Scientist: The target is a halobacterial output domain-containing protein from Halopelagius, or possibly one domain of it. Its site spans helices and loops, and the binder is an antibody Fv, numbered sequentially along each chain.

Target: MESNESPHNRYEVGDEEATVAVVTAVAQEEGRDPLDLPPLYGTIDPDVLEAVARSEVGDEYWVAFSYCGYRVEVKSTGTVTVTP

Starting design: VH: EVQLVESGGGLVQPGGSLRLSCAASGFTFSDYLMHWVRQAPGKGLEWVASINPEKDYTSYADSVKGRFTISADTSKNTAYLQMNSLRAEDTAVYYCARHYIKGKDPSKEYSGFDYWGQGTLVTVSS VL: DIQMTQSPSSLSASVGDRVTITCRASQSILDFLAWYQQKPGKAPKLLIYSASTLQSGVPSRFSGSRSGTDFTLTISSLQPEDFATYYCQQLLSYPTFGQGTKVEIK

Folding the sequences together gives this model.
């Protein structure tokens, strides 16, 4: 059975903090424990991630960055995309 | 033998400047985040700034943004903290510390701030 | 802006006592938590990382655990050299420390 609602590389911040969501998403793509990843704050400002993920502006926007060799995209809609 | 040696502390007037150094030896410098953490007399620990020397990415506590600049010279295995516009509340012992960020040793992929220097005292007073 | 609330702020105990220190994170931090010991005039020393993993060279009487956002450092049998201040630290975001717990030997 194939589902397009939750593709392997697409995640949601949901009720979690944006930092938790990103670290968890990348760990899942790596097949690793989140604790084995380098600290996210060494790569991107976590306050920027939270501000984007909690945005209430009408138009969609995002930030993109490299983390653990992936391109990570966090949208104002709360979507996290992790691409090799 | 891992070593972190801070220097450059001293007495300075408010509004003045001071540059701290953290000389590292005994490990691969580019595998670590370098941090400055300060402790005011009789108070707790406060993170100040971090640098990823390999990617030259820096981050700062809100209390020091715009006044302090962290940098690193990988050819000298040294991190620096340039402190400008100093205030009385910046009076503290300043420690440098390392934090492993590379997965070259699976047993050490995440170990907290595992080595700290001895600290250098900065006193901001008239 | 992850706040770490540490308790108690101080305690007194006898050699041989079981001592428990707690930290609560203001949000989920998974197991991104470390514990440090600091003696007067000295730099902090890492005791525990990843919430429960003992740093090399640290005596086995020290242990750490997590329940949700509550973290505990336990000293199973307090020794005279354990007189110190203990700090928790979260490492999920920009590092923040608890306020510290001073352990005094009766």
């Amino acid at each position: 059975m194939e589902s397009n609602e939750s593709p392997h590389n697409r995640y949601e911040v949901g009720d979690e903090e944006a930092t938790v969501a990103v670290v968890t998403a990348v760990a899942q793509e790596e097949g690793r424990d989140p604790l084995d990843l380098p600290p996210l704050y060494g790569t991107i400002d976590p306050d920027v991630l939270e501000a984007v993920a909690r945005s209430e502006v009408g138009d969609e926007y995002w930030v993109a960055f490299s983390y653990c060799g992936y391109r990570v995209e966090v949208k104002s809609t709360g979507t996290v995309t992790v691409t090799p | 033998e891992v070593q972190l040696v801070e220097s450059g502390g001293g007495l300075v007037q408010p509004g003045g400047s001071l540059r701290l150094s953290c000389a590292a030896s005994g490990f691969t410098f580019s595998d670590y985040l370098m941090h400055w953490v300060r402790q005011a007399p009789g108070k707790g620990l406060e993170w100040v700034a971090s640098i990823n020397p390999e990617k030259d990415y820096t981050s700062y506590a809100d209390s020091v943004k715009g006044r302090f600049t962290i940098s690193a010279d990988t050819s000298k295995n040294t991190a620096y903290l340039q402190m400008n516009s100093l205030r009385a509340e910046d009076t503290a012992v300043y420690y440098c510390a390392r934090h492993y960020i590379k997965g070259k040793d699976p047993s050490k992929e995440y170990s907290g701030f595992d080595y700290w220097g001895q600290g250098t005292l900065v006193t901001v007073s008239s | 802006d992850i706040q770490m609330t540490q308790s108690p702020s101080s305690l007194s105990a006898s050699v041989g006592d079981r001592v428990t220190i707690t930290c609560r994170a203001s949000q989920s931090i998974l197991d991104f938590l470390a514990w440090y010991q600091q003696k007067p005039g000295k730099a902090p020393k890492l005791l525990i990382y990843s919430a429960s993993t003992l740093q090399s060279g640290v005596p086995s009487r020290f242990s750490g655990s997590r329940s949700g956002t509550d973290f505990t450092l336990t000293i199973s049998s307090l020794q005279p050299e354990d007189f110190a201040t203990y700090y928790c630290q979260q490492l999920l975001s920009y590092p923040t420390f608890g306020q510290g717990t001073k352990v005094e030997i009766k």

Colleague: The complexes are all computer models, so both structures and binding outcomes are predicted rather than measured. I label binder residues VH or VL; unlabelled ones are the target's.

Scientist: What happens with VH Y57F and VH G103R?

Colleague: VH Tyr57 lies against Gly42, Thr43 and Ile44 and hydrogen-bonds to the Asp45 backbone, while VH Gly103 has no stable contact. The design comes out far ahead in the prediction and becomes the incumbent, the base for further mutations. VH Phe57 keeps the packing without the hydrogen bond. VH Arg103 forms a salt bridge with Glu30 and a hydrogen bond to the Cys68 backbone. These may help, though either mutation could contribute.

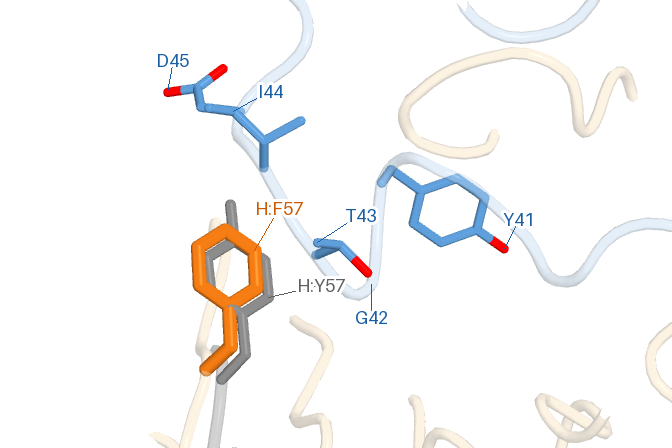
VH Y57F beside target Tyr41 through Asp45, with the old side chain gray, the new one orange and target residues blue. Only one of the repeated predictions is pictured each time, with dashes for its possible hydrogen bonds; the discussion ignores those that don't recur across predictions.

Scientist: And VH F57M?

Colleague: VH Phe57 covers Gly42 through Ile44. The modelled interaction gets weaker, so the incumbent stays. Methionine reaches Asp45 but leaves Gly42, suggesting that a flat ring better suits the exposed backbone at glycine.

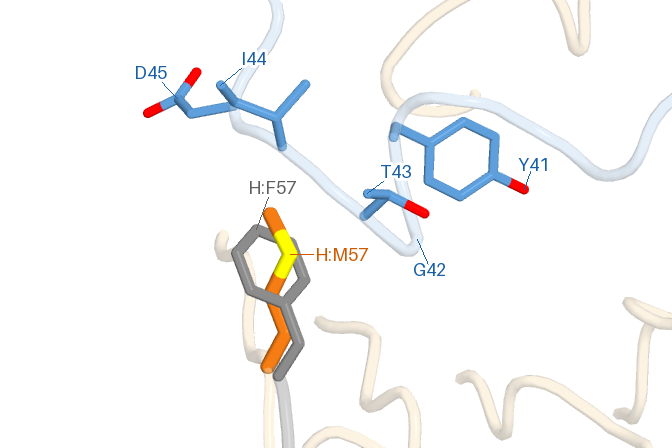
VH F57M beside target Tyr41 through Asp45.

Scientist: What about VH H99E with VH I101W?

Colleague: Both original CDR-H3 residues touch Pro39, and VH His99 also contacts and hydrogen-bonds to Tyr41. The pair is predicted to boost binding and is kept. VH Glu99 preserves those contacts, and VH Trp101 spreads over Pro38, Pro39 and Gly42. VH His35 loses Tyr41 and VH Arg103 loses Cys68. A broad ring against prolines plausibly compensates, but the mutations' effects cannot be separated.

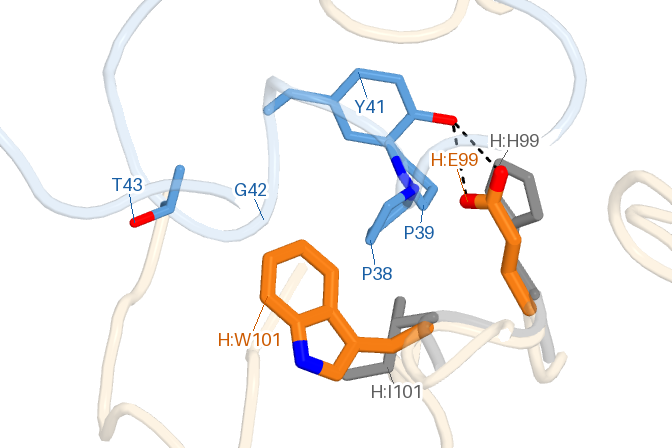
VH H99E and I101W with target Pro38, Pro39, Tyr41 and Gly42.

Scientist: How do VH L33Q and VL Y94G fare?

Colleague: VH Leu33, in CDR-H1, meets Pro39, Tyr41 and Gly42. VL Tyr94, in CDR-L3, touches Tyr41, Asp45 and Pro46, hydrogen-bonding to Asp45. This design comes out far behind in the prediction and is dropped. It has no reliable modelled placement, so lost nonpolar packing around Tyr41 is only a guess at the cause.

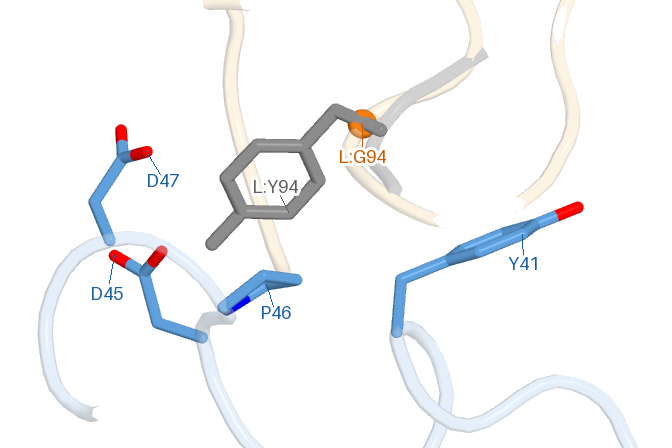
VL Y94G with target Tyr41, Asp45, Pro46 and Asp47.

Scientist: What does the reversion VH R103G do?

Colleague: In the incumbent, VH Arg103 rests along Asp36, Leu37 and Pro38. Removing it is predicted to be deleterious, so arginine stays. Glycine's backbone hydrogen-bonds to Arg32 and VH Tyr110 reaches Asp36, apparently too little to replace a side chain against this loop.

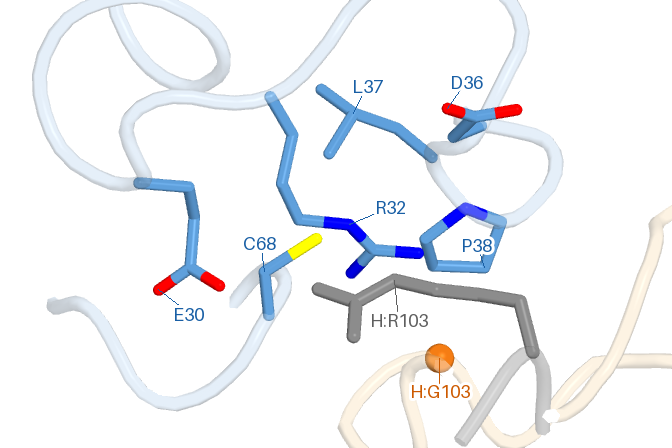
VH R103G with target Arg32 and Asp36 through Pro38.

Scientist: And VL Y94L?

Colleague: VL Tyr94 contacts Tyr41, Asp45 and Pro46, with its hydrogen bond to Asp45. The modelled interaction gets stronger, making this the incumbent. Leucine touches only Pro46, so the contacts don't explain the gain. Perhaps leaving charged Asp45 more open to water helps.

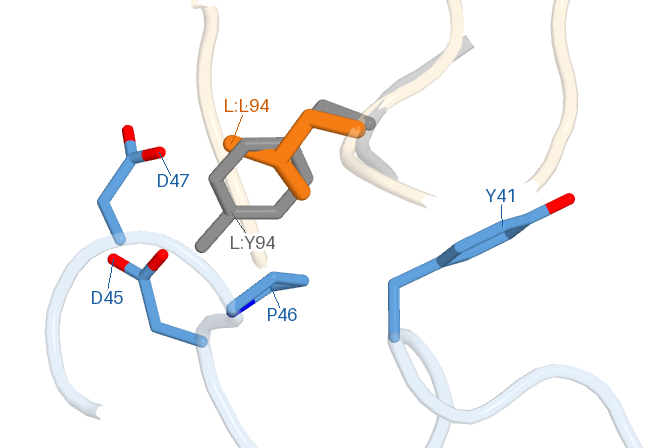
VL Y94L with target Tyr41, Asp45, Pro46 and Asp47.

Scientist: What about VL L91H?

Colleague: VL Leu91, in CDR-L3, only grazes Tyr41. The mutation is predicted to be neutral and isn't kept. Histidine sits more fully against Tyr41, VH Lys104 forms a salt bridge with Asp36, and VH Tyr110 meets Asp36 and Leu37. The cost of burying a polar ring may offset these additions.

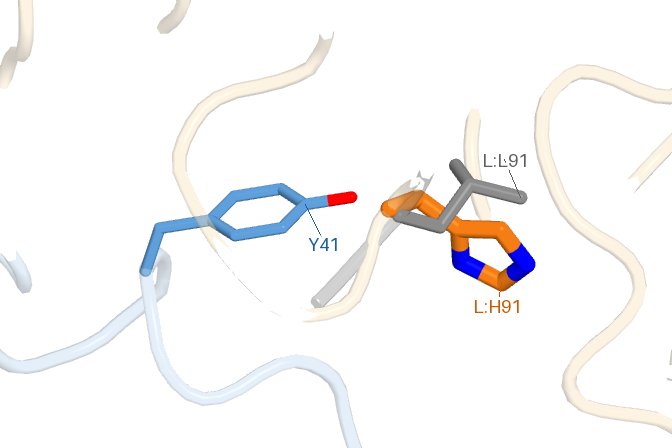
VL L91H beside target Tyr41.

Scientist: Suppose VH R103G comes with VL L92F?

Colleague: VH Arg103 now lies on Asp36 and Pro38 and hydrogen-bonds to the Asp36 backbone, though near the similarly charged Arg32. VL Leu92 touches Thr19. The pair is predicted to diminish binding sharply and is discarded. VL Phe92 adds Val20, but VH Gly103 hardly reaches Pro38, and VH Asn52 loses Gly42. Glycine probably hurts again, and the bulkier phenylalanine may too.

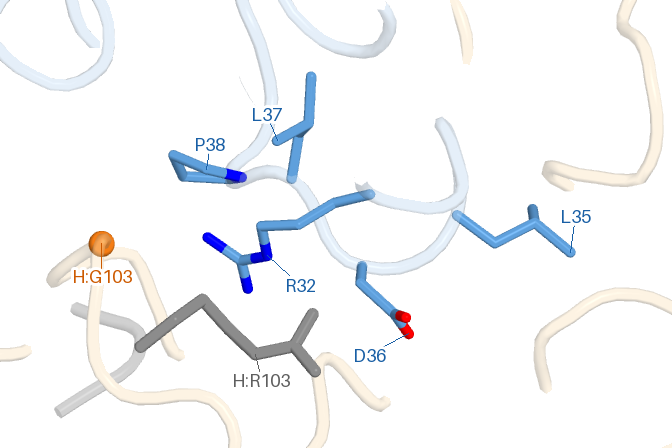
VH R103G with target Arg32 and Leu35 through Pro38.

Scientist: And VH R103I?

Colleague: This replaces the same arginine on Asp36 and Pro38. The design comes out about level in the prediction, leaving the incumbent in place. Isoleucine retains Pro38, while VH Tyr110 picks up Asp36 and Leu37. Taken with glycine's result, this suggests that side-chain bulk matters more here than positive charge.

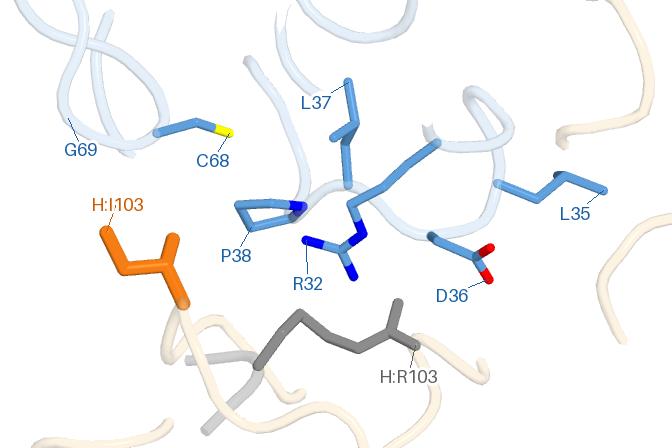
VH R103I with target Arg32 and Leu35 through Pro38.

Scientist: What comes of VH E99D plus VH E109L?

Colleague: VH Glu99 touches Pro39 and Tyr41, hydrogen-bonding to the latter, and VH Glu109 sits near another acid, Asp36. The modelled interaction gets weaker, and neither mutation is kept. VH Leu109 gains Asp36 through Pro38. The shorter VH Asp99 holds Tyr41 but loses Pro39, as does VH Leu33, and VH Trp101 loses Pro38. Looser proline packing may be responsible, through either mutation.

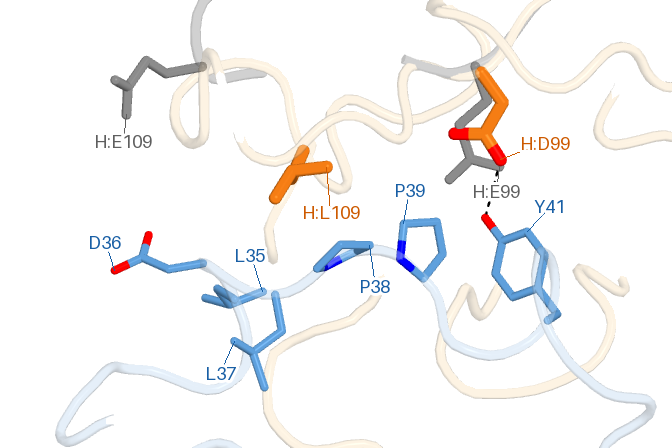
VH E99D and E109L, with the old binder laid onto the new pose, beside target Leu35 through Pro39 and Tyr41.

Scientist: How about VH Y100M?

Colleague: VH Tyr100, in CDR-H3, just brushes Pro39. The mutation is predicted to be beneficial and joins the incumbent. Methionine makes equally little contact, but VH Tyr110 settles on Asp36, Leu37 and Pro38, and VH Glu109 is no longer close to Asp36. The effect is probably indirect, through the shape of CDR-H3.

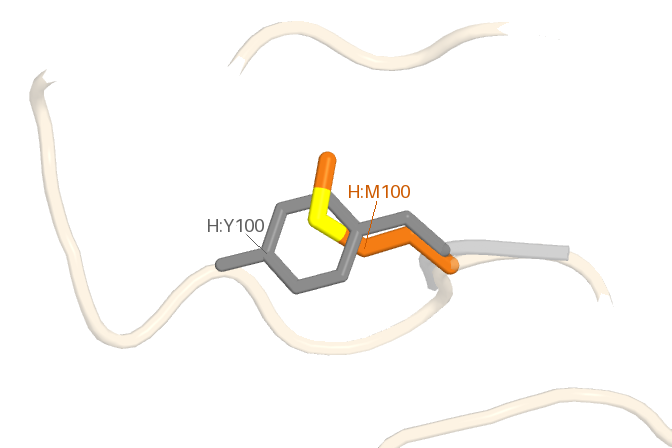
VH Y100M, with no target residue close enough to be drawn.

Scientist: And VH F57I with VL L91Y?

Colleague: VH Phe57 now spans Gly42 through Asp45, while VL Leu91 skims Tyr41. The design comes out behind in the prediction, so the incumbent stands. VH Ile57 misses Asp45, and VL Tyr91 still only skims Tyr41. VH Lys65 gains a salt bridge with Asp47, but VL Leu30 loses Val20 and VL Ser93 loses Pro46. This fits a preference for a ring at VH 57 without isolating it.

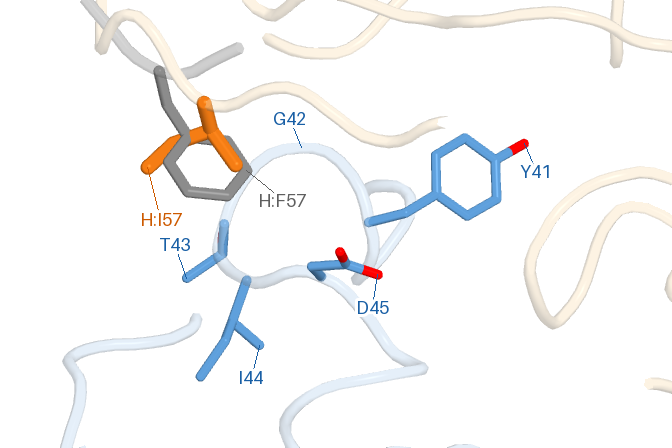
VH F57I beside target Tyr41 through Asp45.

Scientist: What do VH F113Y and VL S93D do?

Colleague: VH Phe113 has marginal contact with Tyr41, and VL Ser93 rests on Pro46. Together the mutations are predicted to be strongly deleterious and are dropped. No dependable arrangement emerges to explain this. Possibly Asp45 and Asp47 repel the new acid, or the added hydroxyl fits poorly.

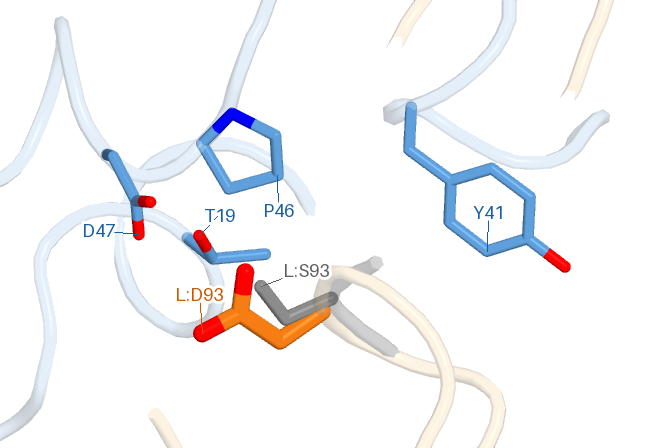
VL S93D with target Thr19, Tyr41, Pro46 and Asp47.

Scientist: What about VH L33W?

Colleague: VH Leu33 nestles against Pro39, Tyr41 and Gly42. The modelled interaction gets much weaker, so leucine stays. The complex is too uncertain to read contacts from, but tryptophan may be too large for this spot.

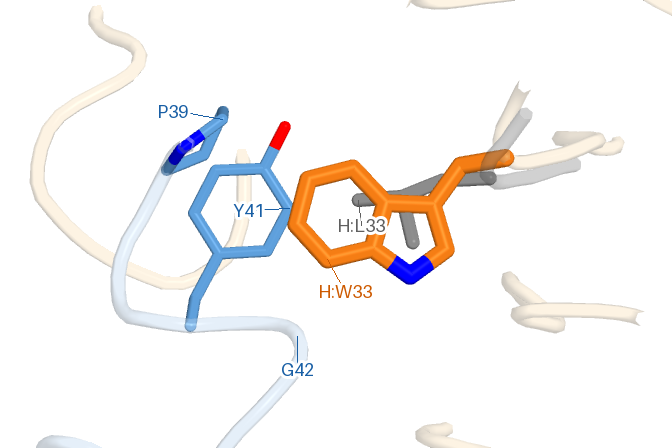
VH L33W with target Pro39, Tyr41 and Gly42.

Scientist: And VL F32H?

Colleague: VL Phe32, in CDR-L1, covers Val23, Pro34 and Leu35. Predicted binding is essentially unchanged, and the incumbent remains. Histidine loses Val23 but keeps the others, so a smaller ring seems sufficient.

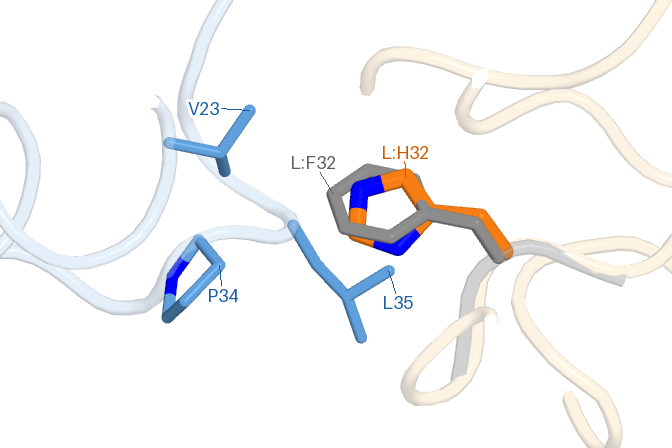
VL F32H with target Val23, Pro34 and Leu35.

Scientist: Which design is best overall?

Colleague: The incumbent, carrying VH Y57F, H99E, Y100M, I101W and G103R, plus VL Y94L. It comes out far ahead of the start in the prediction, with a confidently modelled interface.

Final design: VH: EVQLVESGGGLVQPGGSLRLSCAASGFTFSDYLMHWVRQAPGKGLEWVASINPEKDFTSYADSVKGRFTISADTSKNTAYLQMNSLRAEDTAVYYCAREMWKRKDPSKEYSGFDYWGQGTLVTVSS VL: DIQMTQSPSSLSASVGDRVTITCRASQSILDFLAWYQQKPGKAPKLLIYSASTLQSGVPSRFSGSRSGTDFTLTISSLQPEDFATYYCQQLLSLPTFGQGTKVEIK

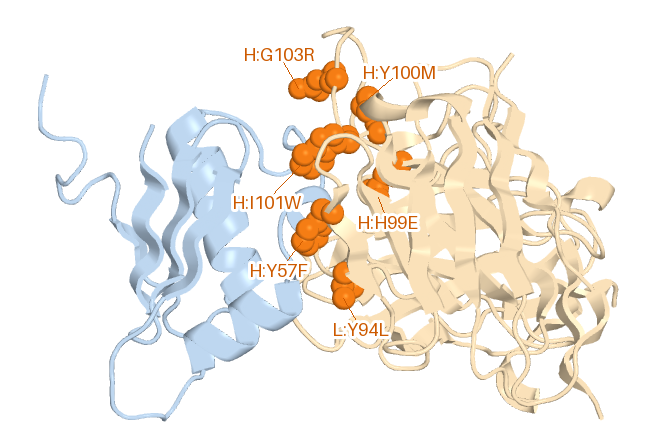
The final complex, with the target pale blue, the binder pale orange and side chains that differ from the start as orange spheres.

Scientist: So what does this target want from a binder?

Colleague: The predictions favor close packing from Asp36 to Pro46. VH Leu33, Glu99 and Trp101 surround Pro39, with VH Glu99 hydrogen-bonding to Tyr41, while VH Tyr110 covers the preceding loop. They favor an aromatic ring at VH 57, a substantial side chain at VH 103, charged or not, and methionine over tyrosine at VH 100. On VL, leucine at 94 suits Pro46, and either phenylalanine or histidine at 32 serves against Pro34 and Leu35.

They disfavor tryptophan at VH 33, methionine at VH 57 and glycine at VH 103. Glutamine at VH 33, aspartate at VH 99 or VL 93, and glycine at VL 94 are suspect, though seen only in paired mutations. Extra contacts alone do not ensure stronger predicted binding.